# Antibody substitutions against an acyl carrier protein

The target is acyl carrier protein from Gloeobacter: MAFIDNFDTDSRPAAPSPSAGPTLARLAQWLSEILDQPLVEADLHLPLIYVGIDSLMALEFKTRILKELGVDVPINLLFNLTSCVQLATLVQDALADHAVLEIQ

The starting Fv, with its heavy chain (HC) and light chain (LC) each numbered sequentially: VH: QVQLVQSGAEVKKPGASVKVSCKVSGYTITRYDIHWVRQAPGKGLEWMGGFFPLIDMPIYAQKFQGRVTMTEDTSTDTAYMELSSLRSEDTAVYYCATSYPGSPYPDIFDPWGRGTLVTVSS VL: QSALTQPPSASGSPGQSVTISCTGTSSDVLGYSPVSWYQQHPGKAPKLMIYEDSKRPSGVPDRFSGSKSGNTASLTVSGLQAEDEADYYCSSLDIFRSAIVFGTGTKVTVL

Predicted complex (target, then binder):
């Protein structure tokens, strides 16, 4: 954990927090646009199907993620019990590893 | 506080079907998911699937696809699990459980029903 | 397939601590999903002890604590009491298979 000291500025590594990073912010924005509704923090932890995504919206979301980030998320991850936060962590890991997501 | 009241024990022959009920008391069934988990004698817990009222759909574990049906009757606040083509290895206690209201995640179970013993024997 | 592996047994004397591990067979489950822990006494339904890795429902004593790092979760029971003798199961969501998975179970014995 990084600690902030009020003496001299010192550089401390922040604890990794992939669920709250720029990837989550982008996915949340695109999800809000696709649903045509604003999302609050609590919505990001609910399954995507509970925030109102349907199969056509899931396809649109998948296409957007692929186009903008180069990550191919399987459709059944988006139309299932996965939350936006879980998805963001998975996409962020894929970007870091330069890996393409696959369903077995 | 919500309570889950399950139907009584059943004895079935191989090839038959069983339908276990789970009545929700203390609240309406439509707010939370109802999951079904079984436990063979001396064995661990095995998730079979759940019914998700917000989308009016079940999601089944792959192992049970084609043999299980999960439904709800909102007029009686009762969930049902029906397992067909029974085999001896289906002998187990069958639990219903609800998603825990203190969390948005659907895979946290509290409370649980007391379980329904289903025995499959010739 | 993803599974959650636990040691089959653990033991401790009254007042001691016991720690139970829960490890995914791949990093795909616990790296993306929170873990829950259930206690089950013989003949009884499971009881939720820990959710979202480390949170306790109301009524669960603080001597039960949970943690998760990477693909391994841990439940620690400190101040061990006779009534803690039970089976313990971890559980999580496998988002790739849309399946809720339970660990293999750990029988805790109080010596």
């Amino acid at each position: 954990m990084a600690f902030i000291d009020n003496f001299d500025t010192d550089s401390r590594p922040a604890a990794p927090s992939p669920s709250a990073g720029p990837t989550l912010a982008r996915l949340a924005q695109w999800l809000s646009e696709i649903l045509d509704q604003p999302l609050v923090e609590a919505d990001l932890h609910l399954p995507l199907i509970y925030v109102g995504i349907d199969s056509l919206m899931a396809l649109e979301f998948k296409t957007r993620i692929l186009k903008e980030l180069g990550v191919d998320v399987p459709i059944n991850l988006l139309f299932n019990l996965t939350s936006c936060v879980q998805l963001a962590t998975l996409v962020q890991d894929a970007l870091a590893d330069h890996a393409v997501l696959e369903i077995q | 506080q919500v309570q889950l009241v399950q139907s009584g024990a059943e004895v079935k022959k191989p090839g038959a079907s069983v339908k276990v009920s789970c009545k929700v008391s203390g609240y309406t069934i439509t707010r939370y998911d109802i999951h079904w988990v079984r436990q063979a004698p001396g064995k661990g817990l095995e998730w079979m699937g759940g019914f998700f009222p917000l989308i009016d759909m079940p999601i089944y574990a792959q192992k049970f696809q084609g043999r299980v049906t999960m439904t709800e009757d909102t007029s009686t606040d009762t969930a049902y699990m029906e397992l067909s083509s029974l085999r001896s290895e289906d002998t187990a206690v069958y639990y219903c459980a609800t998603s825990y209201p203190g969390s948005p995640y659907p895979d946290i179970f509290d409370p649980w029903g007391r379980g329904t013993l289903v025995t499959v024997s010739s | 397939q993803s599974a959650l592996t636990q040691p089959p047994s653990a033991s401790g004397s009254p007042g001691q601590s016991v720690t139970i591990s829960c490890t995914g067979t791949s990093s795909d489950v616990l790296g993306y999903s929170p873990v829950s822990w259930y206690q089950q006494h013989p003949g009884k339904a499971p009881k939720l002890m820990i959710y979202e890795d480390s949170k306790r429902p109301s009524g669960v004593p603080d001597r039960f604590s949970g943690s998760k790092s990477g693909n391994t979760a841990s439940l620690t029971v400190s101040g061990l009491q006779a009534e803690d003798e039970a089976d313990y199961y971890c559980s999580s969501l496998d988002i790739f298979r849309s399946a809720i998975v339970f660990g293999t179970g750990t029988k805790v014995t109080v010596l």

All structures here are computed, so every effect on binding is a prediction, not a measurement.

1. What happens with HC L54T and LC L93P, when HC Leu54 (CDR-H2) rests against target Tyr50 and LC Leu93 (CDR-L3) against target Leu81? Predicted affinity falls steeply, and the starting sequence remains the working design. The mutant cannot be placed reliably on the target. Threonine offers less hydrophobic surface and proline constrains the backbone, so either could be responsible.

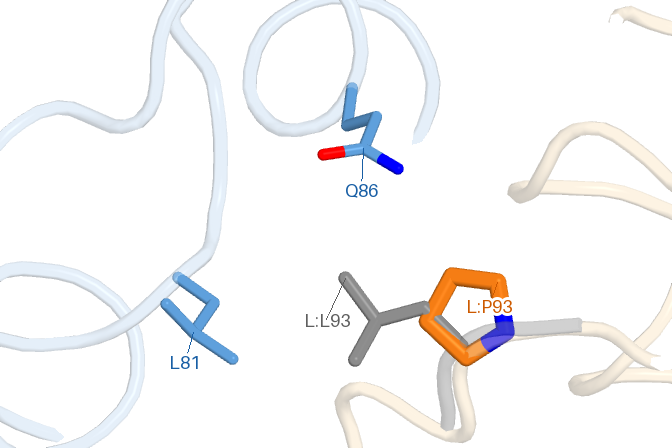
LC L93P overlaid near target Leu81 and Gln86, with the old side chain gray, the new one orange and the target blue. These views use one predicted model apiece and draw its polar contacts as dashes; the description keeps to bonds found in a majority of the models.

2. How about LC G31H, where the CDR-L1 glycine grazes target Thr89, together with LC L93Y beside target Leu81? This mutant is predicted to bind better and becomes the working design. LC His31 lies against target Thr89 and Asp93, hydrogen-bonding to the aspartate. LC Tyr93 keeps the Leu81 contact and adds hydrogen bonds to that residue's backbone and to target Asn80. Both rings supply surface and polar groups, which probably outweighs the lost packing between HC Asp33 and target Tyr50.

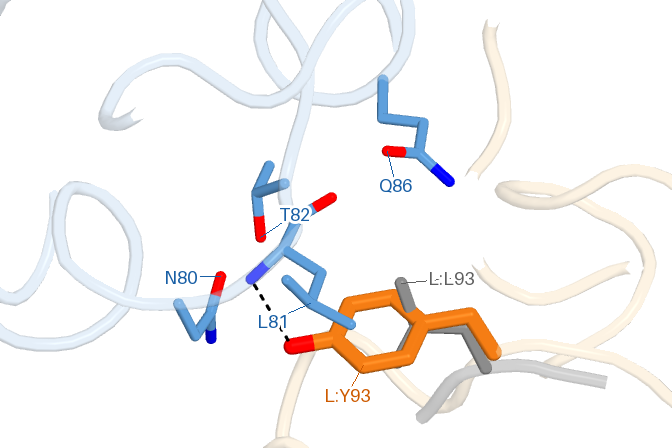
LC L93Y with target Asn80, Leu81, Thr82 and Gln86.

3. Ser103 in CDR-H3 has no lasting target contact, while LC Ser98 in CDR-L3 touches and hydrogen-bonds to target Asn80. What do HC S103G and LC S98N do? Predicted affinity rises, and both are kept. LC Asn98 preserves the Asn80 interactions, and its longer amide side chain also bonds to the target's Leu81 backbone. The antibody repositions, giving up some HC packing at target His45, Leu46 and Tyr50. The added bond is a plausible cause, though glycine's flexibility may contribute.

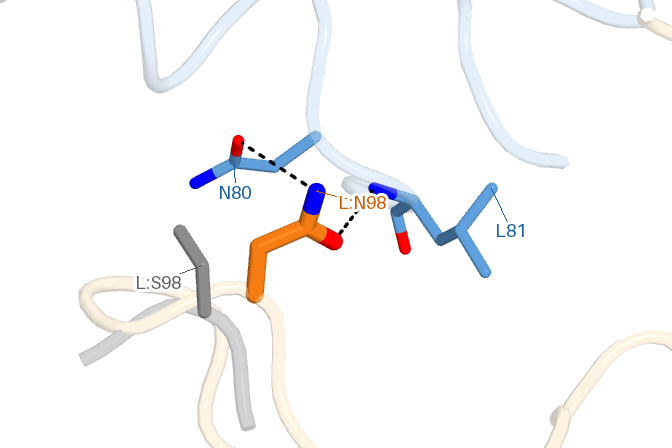
LC S98N overlaid beside target Asn80 and Leu81.

4. Do HC Y100R and P101S matter, when neither original CDR-H3 residue touches the target consistently? The pair is predicted to be helpful and joins the working design. The new residues make no lasting contact either, but HC Pro104 regains target Leu46. An indirect effect on loop shape is possible.

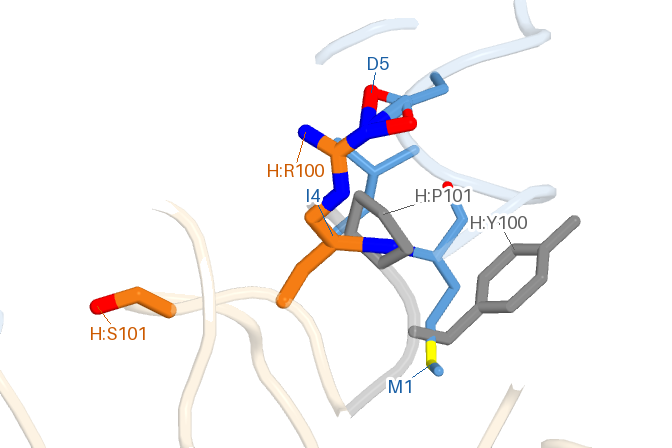
HC Y100R and P101S overlaid near target Met1, Ile4 and Asp5.

5. LC Tyr93 and Asn98 both bond to the target's Leu81 backbone, and Asn98 also holds target Asn80. What follows from LC Y93D and N98Q? The mutant is predicted to bind far worse and is dropped. No dependable binding geometry emerges. Aspartate puts a charge beside a hydrophobic leucine, and glutamine may be too long for asparagine's bonds.

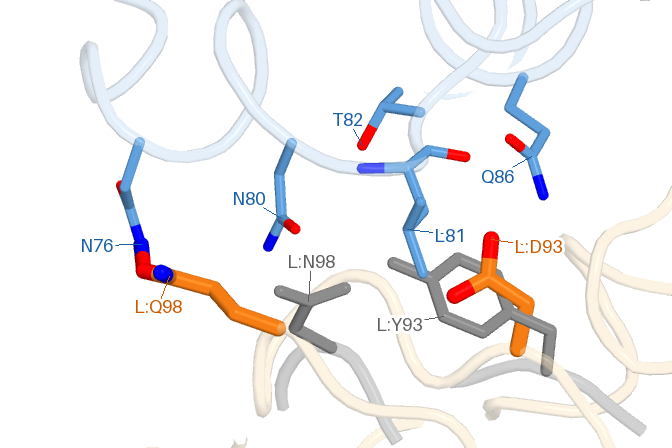
LC Y93D and N98Q with target Asn76, Asn80, Leu81, Thr82 and Gln86.

6. What of HC F109Y, at a CDR-H3 position without regular target contact, and LC S33I, whose CDR-L1 serine hydrogen-bonds to target Gln86? They are predicted to destabilize the complex greatly and are discarded. The docking is uncertain, but isoleucine cannot replace serine's hydroxyl, and the tyrosine could disturb the antibody's own packing.

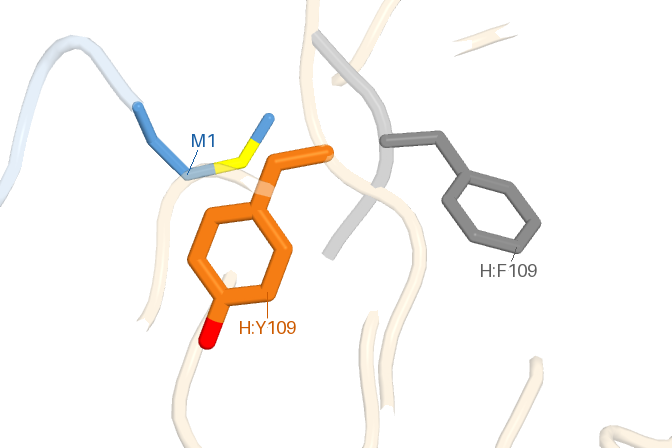
HC F109Y overlaid near target Met1.

7. Suppose HC R100Y reverts a noncontacting position while LC Y93H replaces the ring against target Leu81: what then? Predicted affinity drops sharply, so the working design stands. LC His93 still meets Leu81 but bonds to target Gln86 instead of the Leu81 backbone, and LC Asn98 loses its bond to target Asn80. Looser hold on this target loop may explain the fall, as may the reversion.

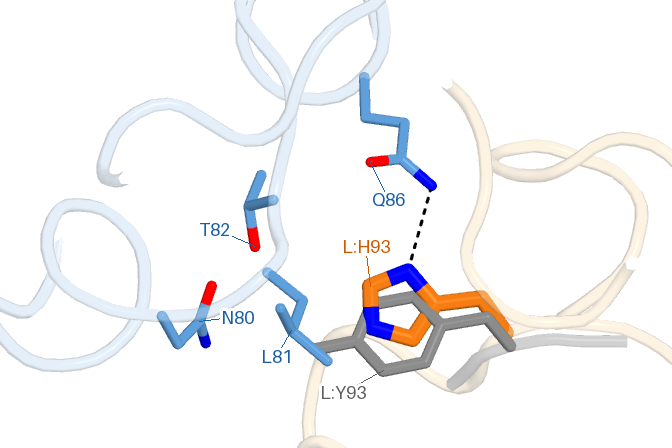
LC Y93H with target Asn80, Leu81, Thr82 and Gln86.

8. How do LC Y93L and N98D fare, replacing the residues that grip target Asn80 and Leu81? They are predicted to be very harmful and are not kept. The modelled arrangement is unreliable. Leucine has no hydroxyl, and aspartate, although shaped like asparagine, normally cannot donate a hydrogen bond, so the loop's polar partners probably go unmet.

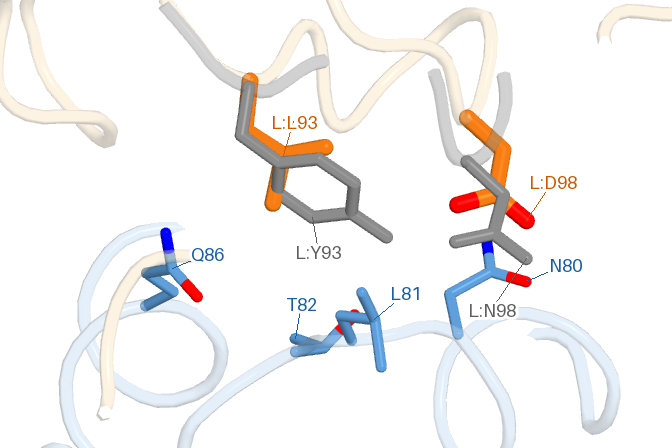
LC Y93L and N98D overlaid near target Asn80, Leu81, Thr82 and Gln86.

9. LC Ile95 in CDR-L3 touches target Leu77, Thr82 and Gln86, and its backbone bonds to target Asn80. What if LC I95L accompanies LC Y93N beside target Leu81? The mutant is predicted to bind much worse and is set aside. LC Leu95 keeps only Thr82 and Gln86, while LC Asn93 merely brushes Leu81. The antibody moves, gaining a bond from HC Asp33 to target Tyr50 but losing that from LC Asn98 to Leu81. Side-chain shape seems to matter here.

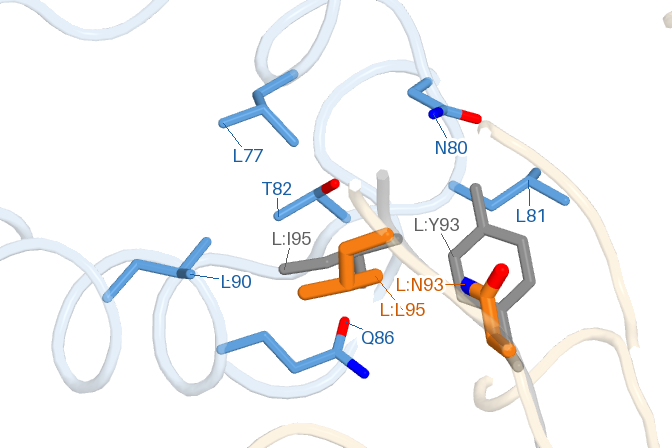
LC I95L and Y93N with target Leu77, Asn80, Leu81, Thr82, Gln86 and Leu90.

10. HC Gly102 in CDR-H3 skims target Leu46 and Tyr50, and LC Asn98 bonds to target Asn80 and Leu81. What comes of HC G102N with LC N98H? Predicted affinity falls a long way, and neither is adopted. With no trustworthy structure, crowding at the glycine and a poorly fitting histidine ring are only conjectures.

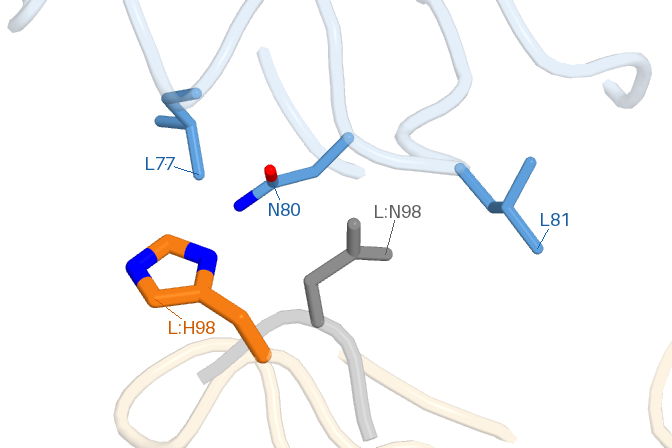
LC N98H overlaid near target Leu77, Asn80 and Leu81.

11. What does HC I55S do at the CDR-H2 contact with target Ile49, alongside HC G102R near target Leu46 and Tyr50? The pair is predicted to destabilize the complex markedly and is rejected. HC Ser55 loses contact, while HC Arg102 bonds to the Tyr50 backbone. As the antibody resettles, HC Pro104 leaves target His45 and Leu46, and LC Asn98 loses its bond to target Leu81. The new bond apparently cannot repay these losses.

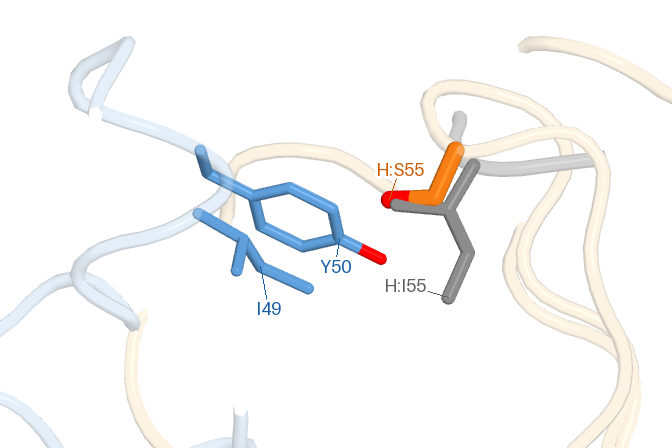
HC I55S with target Ile49 and Tyr50.

12. And HC I55D with LC F96T, where the isoleucine meets target Ile49 and the CDR-L3 phenylalanine covers target Leu77 and Leu90? This mutant is predicted to bind far worse and is dropped. Its placement is unresolved, but trading hydrophobic side chains for small polar ones probably leaves both greasy patches poorly covered.

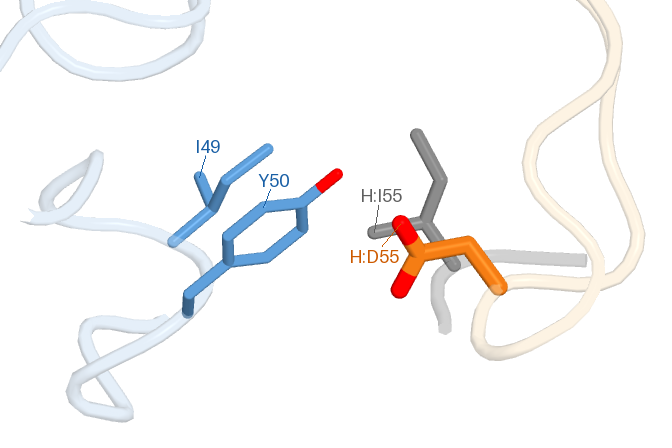
HC I55D overlaid near target Ile49 and Tyr50.

13. HC Pro104 lies against target His45 and Leu46, and LC Ile95 against target Leu77, Thr82 and Gln86. What is the effect of HC P104A and LC I95R? Predicted affinity plunges, leaving the working design unchanged. No credible complex is modelled. Alanine may loosen CDR-H3, and arginine brings a long, charged chain where a compact hydrophobic one fitted.

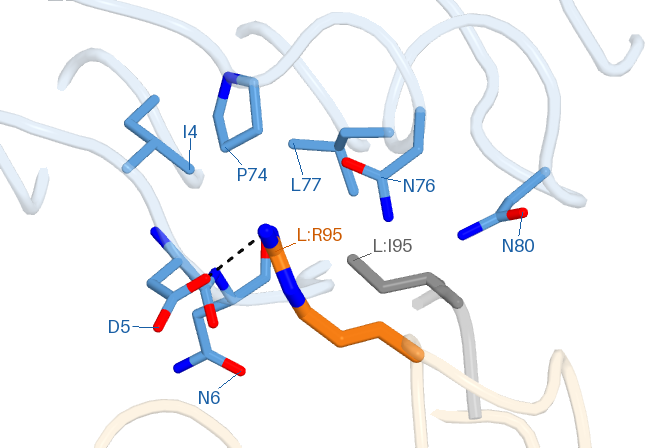
LC I95R with nearby target residues, including Asn76, Leu77 and Asn80.

14. What about HC R100E, reversing a charge that makes no regular target contact, with LC Y93L at target Leu81? The combination is predicted to be highly harmful and is discarded. LC Leu93 touches Leu81 without the backbone bond, and LC Asn98 loses its bond to target Asn80, although HC Asp33 gains one to target Tyr50. The missing hydroxyl may matter, as may a new negative charge against an acidic protein.

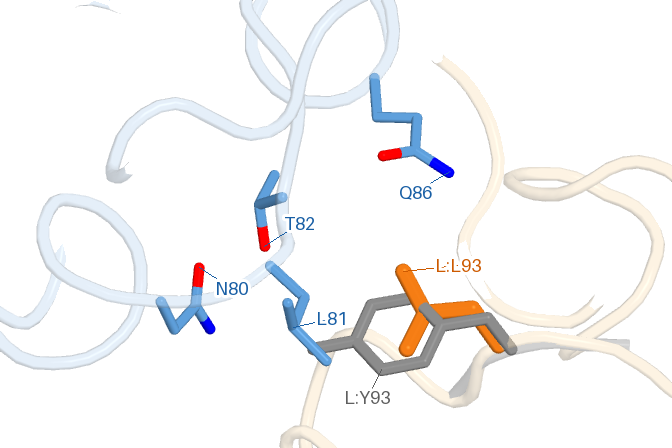
LC Y93L with target Asn80, Leu81, Thr82 and Gln86.

15. Neither HC Ser99 nor Arg100 in CDR-H3 engages the target consistently, so what do HC S99L and R100K bring? The mutant is predicted to bind much worse and is not retained. The contacts are unchanged and do not explain this. Leucine might crowd the base of the loop.

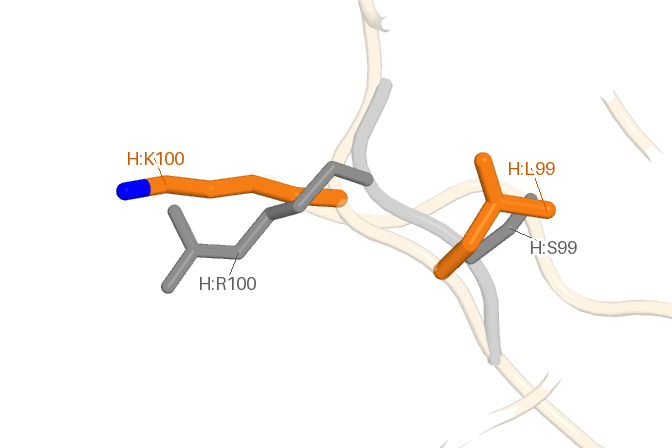
HC S99L and R100K overlaid, with no target residue close enough to draw.

16. HC Phe52 in CDR-H2 and LC Tyr93 both press against target Leu81. How does the complex respond to HC F52L and LC Y93S? Predicted affinity falls heavily, and the working design stays. HC Leu52 only grazes target Tyr50 and Leu81, LC Ser93 makes no lasting contact, and HC Ile59 also loses Leu81. The smaller side chains likely dismantle the pocket around that leucine.

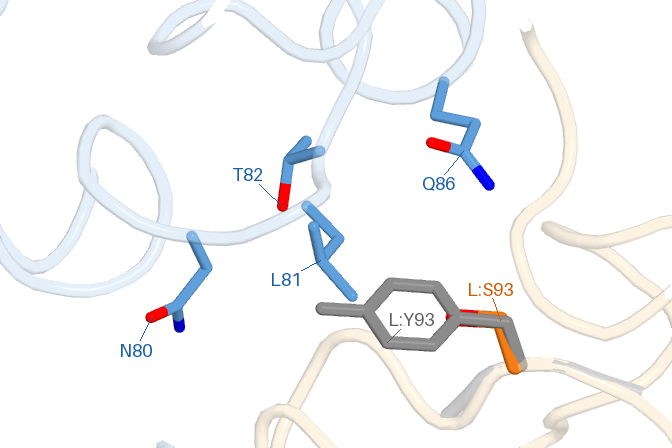
LC Y93S with target Asn80, Leu81, Thr82 and Gln86.

17. What happens with HC D33S, whose CDR-H1 aspartate lightly touches target Tyr50, and LC Y93Q at target Leu81? They are predicted to destabilize the complex severely and are left out. HC Ser33 loses contact. LC Gln93 bonds to target Gln86 and the Leu81 backbone but lacks the ring's packing. The antibody moves, separating HC Pro104 from target Leu46 and breaking the bond from LC Asn98 to target Asn80. Hydrogen bonding alone may be insufficient at LC position 93.

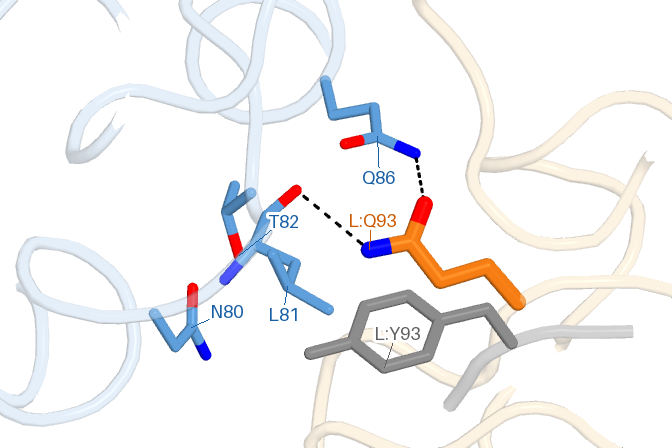
LC Y93Q with target Asn80, Leu81, Thr82 and Gln86.

The best design is mutant 4, carrying HC Y100R, P101S and S103G with LC G31H, L93Y and S98N. It is predicted to bind far better than the start, with a confidently modelled interface.

Its sequence is: VH: QVQLVQSGAEVKKPGASVKVSCKVSGYTITRYDIHWVRQAPGKGLEWMGGFFPLIDMPIYAQKFQGRVTMTEDTSTDTAYMELSSLRSEDTAVYYCATSRSGGPYPDIFDPWGRGTLVTVSS VL: QSALTQPPSASGSPGQSVTISCTGTSSDVLHYSPVSWYQQHPGKAPKLMIYEDSKRPSGVPDRFSGSKSGNTASLTVSGLQAEDEADYYCSSYDIFRNAIVFGTGTKVTVL

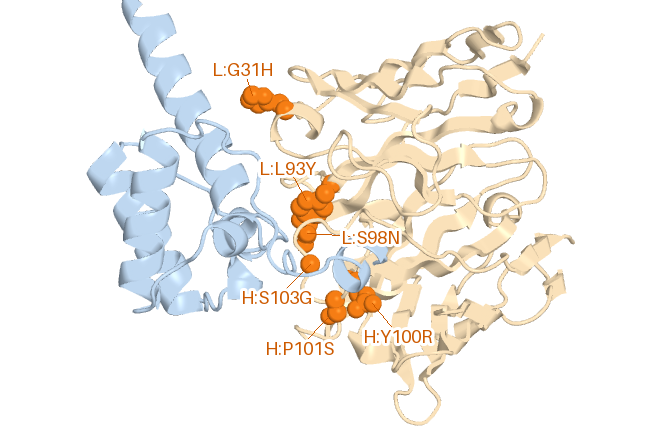
The final complex, with the target pale blue, the antibody pale orange and side chains that differ from the start as orange spheres.

What does this target want? Substitutions came in pairs, so individual roles are inferred. The predictions favor surrounding target Leu81 with hydrophobic bulk from HC Phe52, Ile59 and Pro106 and LC Tyr93, while LC Tyr93 and Asn98 hydrogen-bond to its backbone and LC Asn98 and the Ile95 backbone engage target Asn80.

On the neighboring target helices, they favor hydrophobic LC Ile95 and Phe96 over Leu77, with Phe96 also covering Leu90. Polar rings at LC His31 and Tyr32 suit target Thr89 and Asp93, and the small hydroxyl of LC Ser33 suits target Gln86. Elsewhere, nonpolar HC Leu54, Ile55 and Pro104 cover target Tyr50, Ile49 and the His45–Leu46 pair, respectively, while HC Tyr105 bonds to His45.

The predictions disfavor shrinking or charging the hydrophobic contacts, replacing LC Tyr93 or Asn98, and enlarging HC Gly102. They also caution against treating CDR-H3 positions as free to change merely because they do not touch the target.